The target was diamine N-acetyltransferase from Pseudomonadota, with the sequence: MPLAKKRSRTASSKAAAAAPAGKAAAARGQRIRPVEAEDLDQVIAIDTEITGIEKVDYWYELFHRYGLRSNQQRLFLVAEDEGVLQGYIIGEVRDWEFGSPPCGWVFGINVRPETREGGIGSKLLDAICVGFKRAGVTKVRTMLARDNGLIMSFFRSQGMMAAPFIALERDLD

The starting antibody Fv, numbered sequentially along each chain (H: heavy, L: light; target residues have no prefix), was: VH: QVQLVQSGAEVKKPGASVKVSCKAFGYTFTDYVMHWVRQAPGQGLEWVGWIILEVGYAKYAQKFQGRVTMTRDTSISTAYMELSRLRSDDTAVYYCARELIVPGASALDVWGQGTMVTVSS VL: DIQMTQSPSSVSASVGDRVTIACRASQDVEDSLNWYQQRPGKAPQLLIYAADNLQSGVPSRFSGSGSGTDFTLTINSLQPEDFATYYCQQYDYYPWTFGGGTKLEIK

The two are predicted to dock like this:
């Protein structure tokens, strides 16, 4: 689902605070890099294992927009160990929504269940935050289900706190 | 010299299929997304779809879904578009076009010369 | 589908004139808009990508501007080789759609 409704053409500006060191030992041979077309089968497999739904068209369309045509505003990163993907993260710069200055928005993050204890989520978040800082934003935001204590604990451990916004919804008949 | 060279004109009857080829020269074929765009006589341009050449995944405009297939043969740097169950309103020039590699944009920087497909009884 | 409306549908101008062509999207497409030139009997050629970026090799007399729903292609100091039809094209929403074209005739 592409969410890039507005794109900032900001000139590169600096002042990013040093990110917390991604200290959790990377799994042996692990590296964080932009997604490539050959990764998509594994991205889909990771998402399907976690969600139970195989969304092939969604992922290839997302790859076209956020992988092939990425920029400082759109980031799609993977963690891999010798060709085996361990997880991924996706985000974008969002511009002036609800009067808020531009921020980095993380709308996808998944780590293989069997490797969650290795700090891969932290490394993925650190890496995308570096990308957001290069885009000139100073905040990162995300959204999660209220009853997901595990992911809540993860984001809290990364220094994320409740934002001054609430989510509202209404059914459309 | 970067260029795309398409197969020659085709005349088909309604209900038949056509397969147009597009051979790439002068660049690394699989680094790019290839698009197909058609233009009916005297009309504007209509997007048919794209294919990620490295892996072979294609996305089609909904109106062509179920009738169009985009493929490629990476060993000869050639992309293909096949359109089945042809109708007279499929009469058009069919172009292949390479997607420009730039941050955050999708634009078609190199076009084939076009292949006229005429569908008539 | 996003409708792309170009105006005028045709224009006649003299060499040296400044010509502007408008393109309006039926909904916000941010800067996801390209401009193409098509000479008679030829394939289209990319002029401008992402609203205002000049494609390599395109003369600097061409420029693009706009964002959201309203876009403009400008040709400063029209040349004889600029006789062609011009198309805008959005790529923000599927299916990707083109404007109906603006035919530029050189007097």
């Amino acid at each position: 689902m592409p969410l890039a409704k507005k794109r900032s053409r900001t000139a590169s500006s600096k002042a990013a605070a040093a990110a917390p060191a991604g200290k959790a030992a990377a799994a042996r041979g692990q590296r964080i890099r932009p997604v490539e077309a050959e990764d998509l089968d594994q991205v889909i497999a990771i998402d399907t294992e976690i969600t139970g739904i195989e969304k092939v068209d969604y992922w290839y369309e997302l790859f076209h927009r956020y992988g092939l045509r990425s920029n400082q505003q759109r980031l799609f990163l993977v963690a891999e160990d010798e060709g085996v993907l361990q997880g991924y993260i996706i985000g974008e710069v969002r511009d002036w929504e609800f009067g808020s200055p531009p921020c980095g928005w993380v709308f996808g993050i998944n780590v293989r269940p069997e490797t969650r204890e290795g700090g891969i989520g932290s490394k993925l978040l650190d890496a995308i935050c570096v990308g957001f800082k290069r885009a000139g934003v100073t905040k990162v935001r995300t959204m999660l289900a209220r009853d997901n204590g595990l992911i809540m604990s993860f984001f809290r451990s990364q220094g994320m706190m409740a934002a001054p916004f609430i989510a509202l919804e209404r059914d459309l008949d | 010299q970067v260029q795309l060279v398409q197969s020659g004109a085709e005349v088909k009857k309604p209900g038949a299929s056509v397969k147009v080829s597009c051979k790439a020269f002068g660049y690394t074929f699989t680094d790019y997304v290839m698009h197909w765009v058609r233009q009916a006589p005297g009309q504007g341009l209509e997007w048919v779809g794209w294919i990620i050449l490295e892996v072979g995944y294609a996305k089609y405009a909904q109106k062509f879904q179920g009738r169009v297939t985009m493929t490629r043969d990476t060993s000869i740097s050639t992309a293909y578009m096949e359109l089945s169950r042809l109708r007279s309103d499929d009469t058009a020039v069919y172009y292949c076009a390479r997607e420009l590699i730039v941050p955050g944009a999708s634009a078609l920087d190199v076009w084939g010369q076009g292949t006229m497909v005429t569908v008539s009884s | 589908d996003i409708q792309m409306t170009q105006s005028p549908s045709s224009v006649s101008a003299s060499v040296g004139d400044r010509v502007t062509i408008a393109c309006r999207a039926s909904q916000d497409v941010e800067d996801s808009l390209n401009w193409y030139q098509q000479r008679p009997g030829k394939a289209p050629q990319l002029l401008i990508y992402a609203a205002d970026n000049l494609q390599s090799g395109v003369p600097s007399r061409f420029s693009g501007s706009g964002s959201g729903t309203d876009f403009t292609l400008t040709i400063n100091s029209l040349q004889p080789e600029d006789f062609a039809t011009y198309y805008c094209q959005q790529y923000d929403y599927y299916p990707w759609t083109f404007g109906g074209g603006t035919k530029l005739e050189i007097k």

Nothing here was measured: the structures and the effects on binding are all computed predictions.

H:E99D, in CDR-H3, made predicted binding much weaker than that of the starting design. The glutamate had hydrogen-bonded to H64 on a target helix, and the mutant could not be placed reliably on the target. Aspartate keeps the charge but is one methylene shorter, which suggests that reach mattered here.

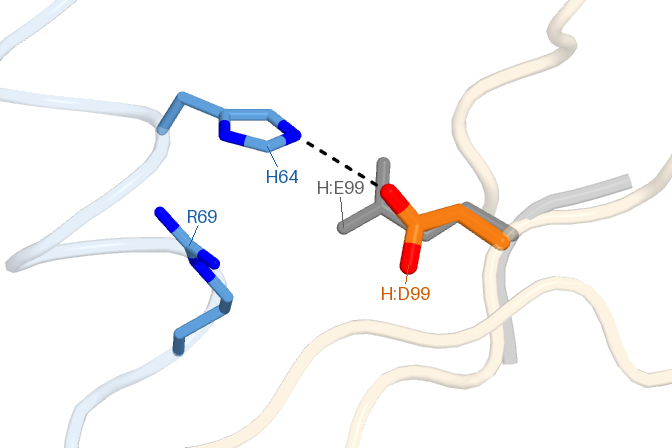
H:E99D is shown with H64 and R69, the old side chain in gray, the new one in orange and target residues in blue. Dashes in these pictures mark polar contacts in a single prediction; the description keeps to bonds found in a majority of the models.

H:Y57R + H:L100I had a strongly negative predicted effect. In CDR-H2, H:Y57 had lain against D57 and Y60 and hydrogen-bonded to D57, while H:L100 in CDR-H3 had no consistent target contact. No dependable binding mode emerged. Losing the aromatic ring is a plausible cause, but neither substitution was tested alone.

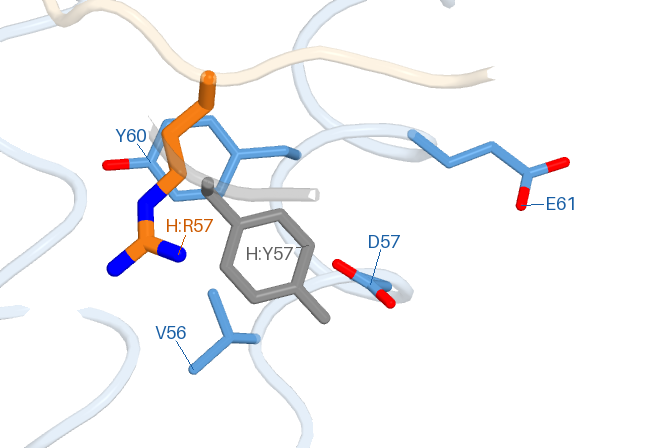
H:Y57R is shown with target residues V56, D57, Y60 and E61.

H:V55D was predicted to weaken binding greatly. This CDR-H2 valine had rested against A37, and the mutant's position on the target was uncertain. A carboxylate probably suits that small nonpolar contact poorly, especially with the acidic E38 next door.

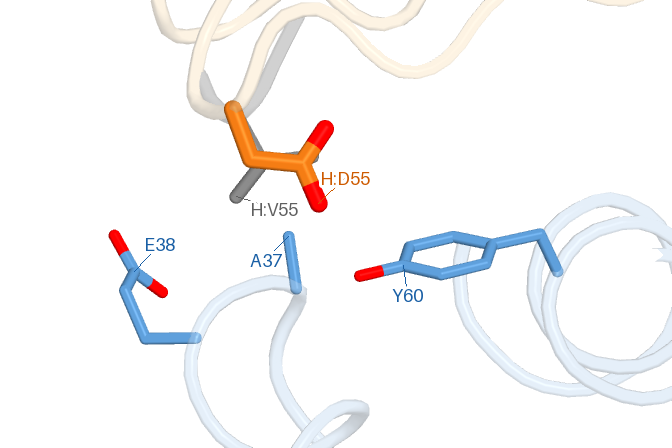
H:V55D is laid onto the earlier design's pose beside A37, E38 and Y60.

With H:A105P + L:D31N, predicted binding was much weaker. H:A105 in CDR-H3 had only grazed R69, whereas L:D31 in CDR-L1 had formed a salt bridge with R7. Asparagine removes that charge and proline restricts the backbone, so either could have been responsible, and there was no reliable model of the complex to consult.

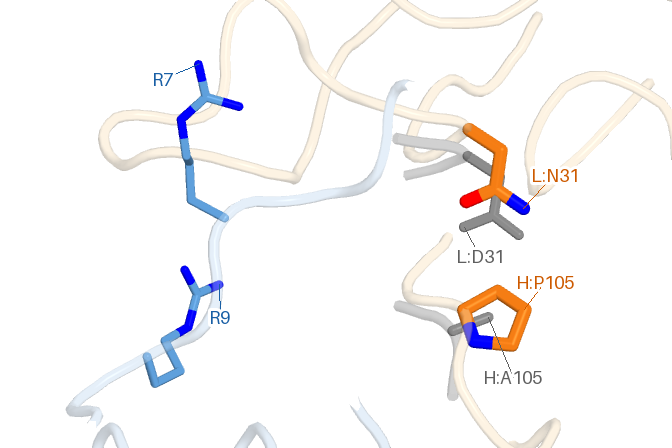
H:A105P + L:D31N is shown with target residues R7 and R9.

The predicted effect of H:G104R was negative. The backbone of this CDR-H3 glycine had hydrogen-bonded to the backbones of R69 and S70, and the mutant had no well-defined placement. Such a close approach may leave little room for a side chain, particularly a positive one in this basic region of the target.

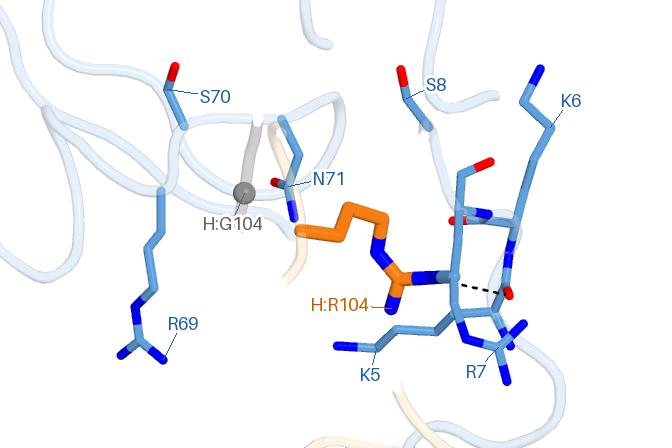
H:G104R is shown with target residues K5 to S8 and R69 to N71.

H:K59Y, in CDR-H2, was predicted to weaken binding. The lysine had lain alongside E61 and formed a salt bridge with it. The tyrosine's contacts could not be established, but a neutral ring cannot replace that charge pairing, which likely explains the loss.

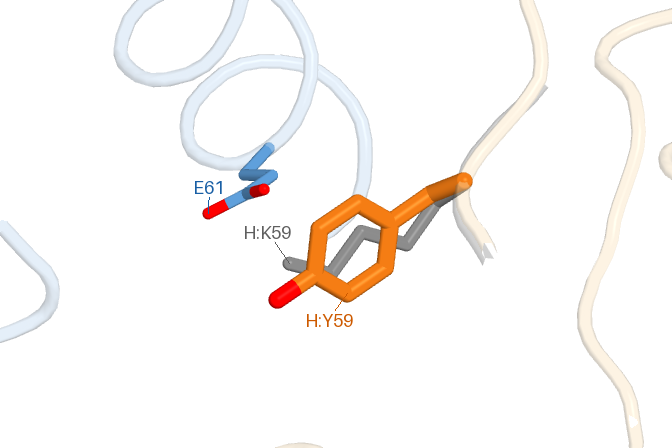
H:K59Y is laid onto the earlier design's pose next to E61.

For H:V33W, predicted binding was far weaker. The CDR-H1 valine had sat against H64, which H:W50 and H:E99 also contacted. The mutant gave no trustworthy complex, perhaps because the much larger indole crowded this group of residues.

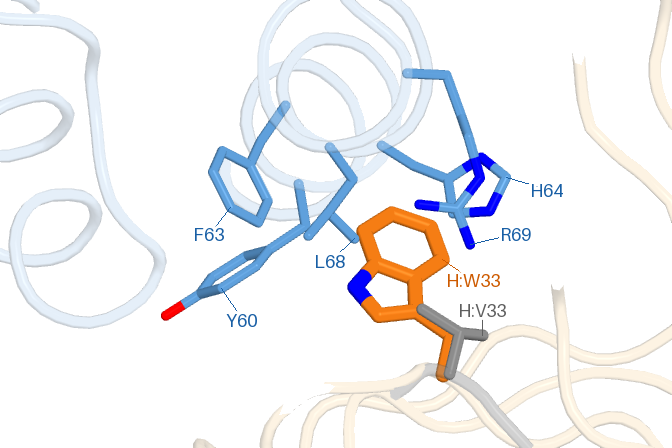
H:V33W is laid onto the earlier design's pose with Y60, F63, H64, L68 and R69.

L:E30D + L:S32D, both in CDR-L1, was predicted to strengthen binding. L:E30 had touched K6 and hydrogen-bonded to the backbone of R7, but the shorter L:D30 kept no consistent contact. L:D32 brushed R65, where the serine had had no regular partner, and L:Y91 gained contact with R69. Extra negative charge near the target's arginines may have helped, although the substitutions were not separated. Both were carried forward in the best design so far.

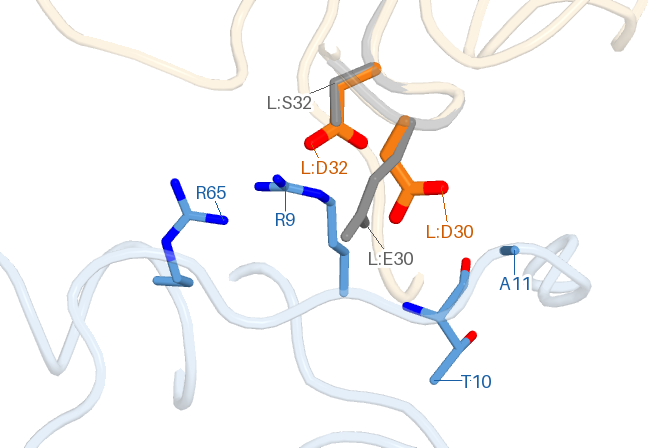
L:E30D + L:S32D is shown with R9, T10, A11 and R65, the old binder laid onto the new pose.

H:G104L + L:D92W made predicted binding much weaker than that of the best design so far. H:G104 had made backbone hydrogen bonds with R69 and S70, and L:D92 in CDR-L3 had held R65 through a salt bridge and a backbone hydrogen bond. The mutant could not be positioned with confidence. Added bulk at either site, or the lost charge, could account for the result.

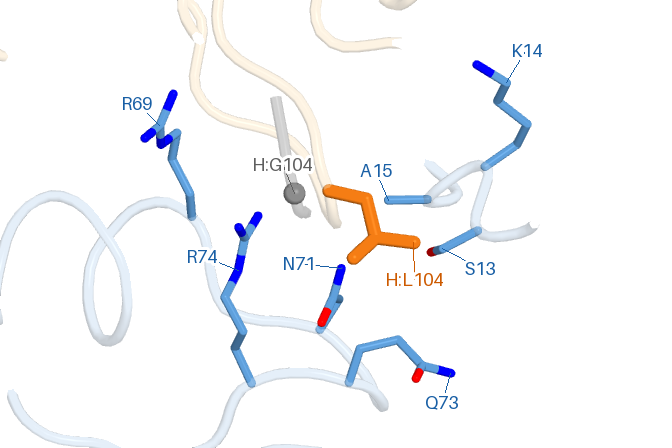
H:G104L is laid onto the earlier design's pose with target residues including K14, R69, N71 and R74.

H:P103G, in CDR-H3, had a strongly positive predicted effect. The proline had leaned on A17, A18 and N71, while the glycine only skimmed R9, T10, S70 and N71. The binder shifted, bringing H:I101 against L68 and R69. H:G104 traded its bonds to the backbones of R69 and S70 for a different hydrogen bond from its own backbone to R69, and H:S106 lost contact with R69. Glycine's flexibility probably let the neighboring residues settle more favorably. This mutant became the best design so far.

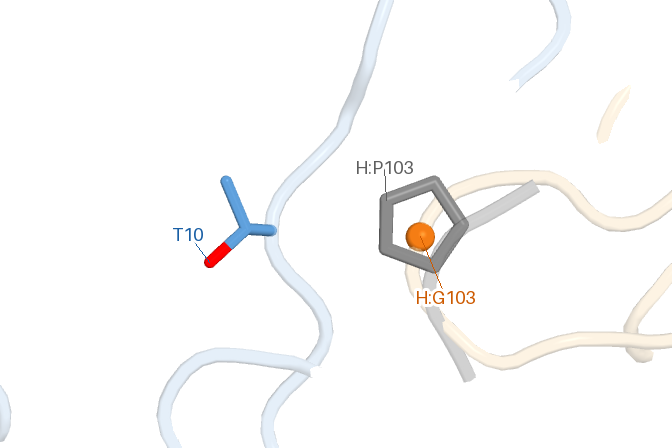
H:P103G is shown with T10, the old binder laid onto the new pose.

With H:E54K, predicted binding was stronger. The CDR-H2 glutamate had touched A37 and E38, placing like charges close together. Lysine kept those contacts and formed a salt bridge with E38, while H:K59 gained one with D57. Turning repulsion into attraction is the likely explanation, and the substitution was kept in the best design so far.

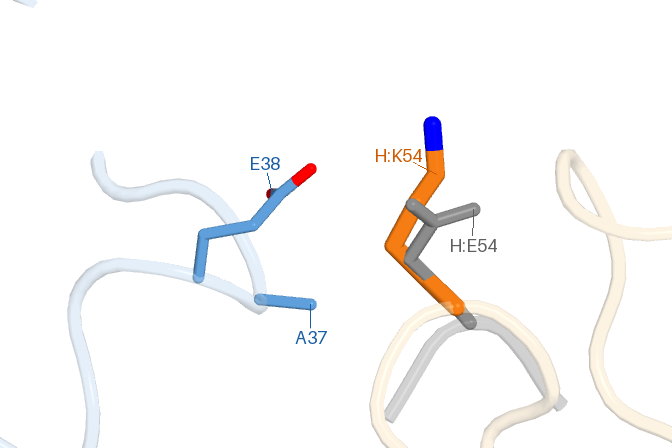
H:E54K is shown beside target residues A37 and E38.

H:Y57F left predicted binding about the same and was not kept. Phenylalanine preserved the contacts with V56 and Y60 and also lay against D57, but the hydrogen bond to D57 disappeared, as did the salt bridge from H:K59 to D57. The ring therefore seemed to matter more than its hydroxyl.

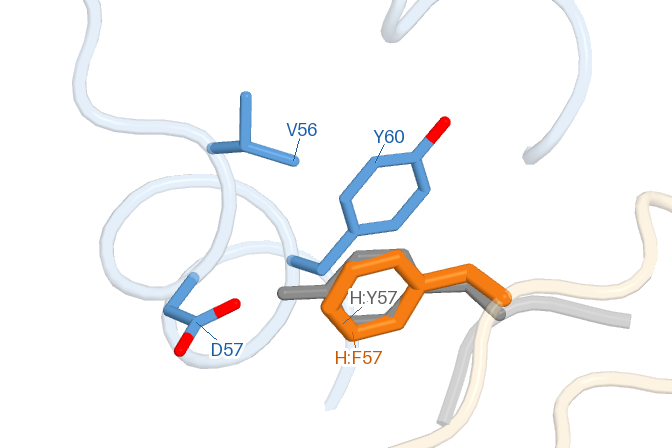
H:Y57F is shown with target residues V56, D57 and Y60.

The predicted effect of L:Y94V, in CDR-L3, was neutral. The tyrosine had rested on E61, whereas valine found no lasting partner. As the binder shifted, H:Y57 came to lie against D57, H:I52 left Y60, and H:K59 lost its salt bridge with D57. The tyrosine's contact appeared dispensable, but the best design so far stayed unchanged.

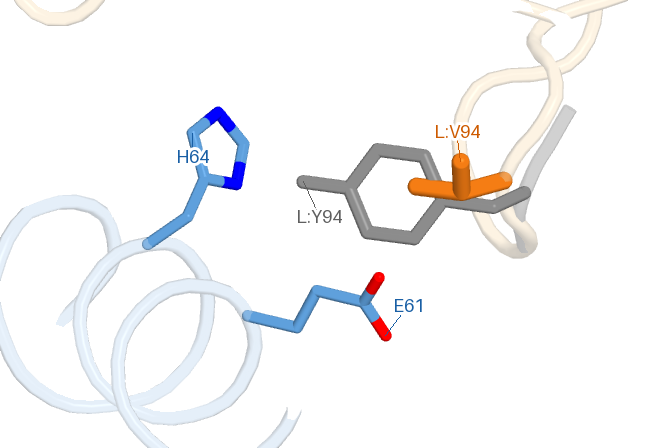
L:Y94V is shown with target residues E61 and H64.

L:Y94L made no appreciable difference to predicted binding. Leucine took over the tyrosine's contact with E61, and in a shifted pose the backbone of L:Y91 hydrogen-bonded to R69. H:I52 lost Y60, and H:K59 lost both its salt bridge with D57 and its close fit against E61. These changes may have been minor or may have cancelled out. The tyrosine was retained.

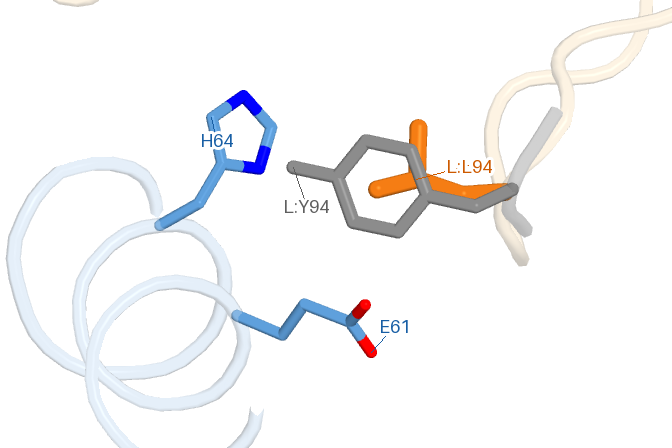
L:Y94L is shown with target residues E61 and H64.

H:V55A + L:Y93D was predicted to weaken binding. The alanine touched Y60 instead of A37 and E38, while L:D93 in CDR-L3 only grazed R65, as the tyrosine had. H:Y57 settled against D57 and H:S106 hydrogen-bonded to R69, but H:I52 left Y60, and the salt bridges from H:K59 to D57 and from L:D92 to R65 broke. Losing the valine's contacts or the R65 pairing could explain the result, and neither substitution can be singled out.

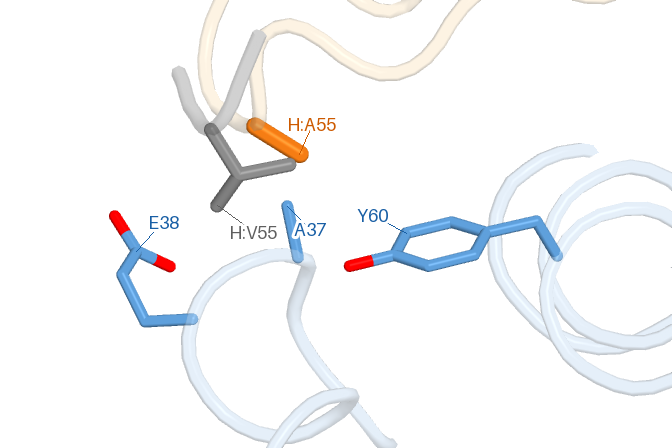
H:V55A is shown with target residues A37, E38 and Y60.

For L:D32L, predicted binding was much weaker. In the best design so far, this aspartate formed a salt bridge with R69, whereas leucine merely brushed R65 and R69. H:S106 gained a hydrogen bond to R69. The H:I52 contact with Y60 and the H:K59 bridge to D57 were lost, but both had also vanished in neutral mutants, which points to the missing carboxylate as the main cause.

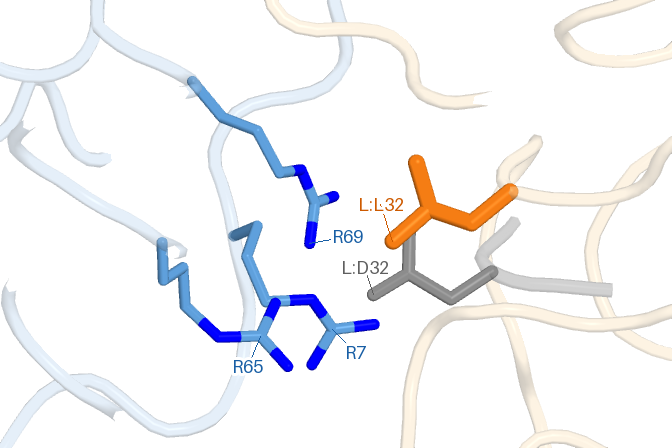
L:D32L is shown with target residues R7, R65 and R69.

The best design overall carried H:E54K + H:P103G + L:E30D + L:S32D. Its predicted binding was much stronger than that of the start, and its interface was modelled with confidence. Its sequence was: VH: QVQLVQSGAEVKKPGASVKVSCKAFGYTFTDYVMHWVRQAPGQGLEWVGWIILKVGYAKYAQKFQGRVTMTRDTSISTAYMELSRLRSDDTAVYYCARELIVGGASALDVWGQGTMVTVSS VL: DIQMTQSPSSVSASVGDRVTIACRASQDVDDDLNWYQQRPGKAPQLLIYAADNLQSGVPSRFSGSGSGTDFTLTINSLQPEDFATYYCQQYDYYPWTFGGGTKLEIK

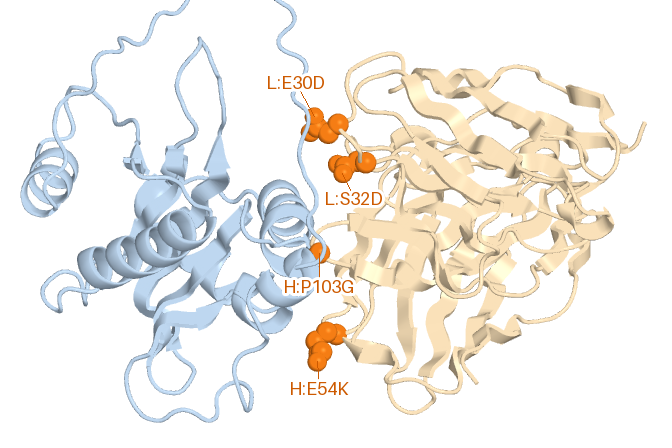
The whole final complex is shown with the target in pale blue, the binder in pale orange and the side chains that differ from the start as orange spheres.

Overall, the predictions favored matching the target's charges region by region. Its acidic residues were met by lysines, with H:K54 at E38 and H:K59 at E61 and D57. Its arginines were met by aspartates, with L:D31 at R9, L:D92 at R65 and, best supported by a single substitution, L:D32 at R69. Around H64, the preferred arrangement was a full-length glutamate at H:99 and a compact side chain at H:33, alongside H:W50. Nonpolar contact with the helices came from H:I52, H:V55, H:I101 and an aromatic ring at H:57, while CDR-H3 fared best with glycines at H:103 and H:104. L:94 tolerated valine or leucine as well as tyrosine. The predictions argued against acids facing A37 and E38, bulk at H:33 or H:104, a shorter acid at H:99, and loss of the charge at H:59 or L:32.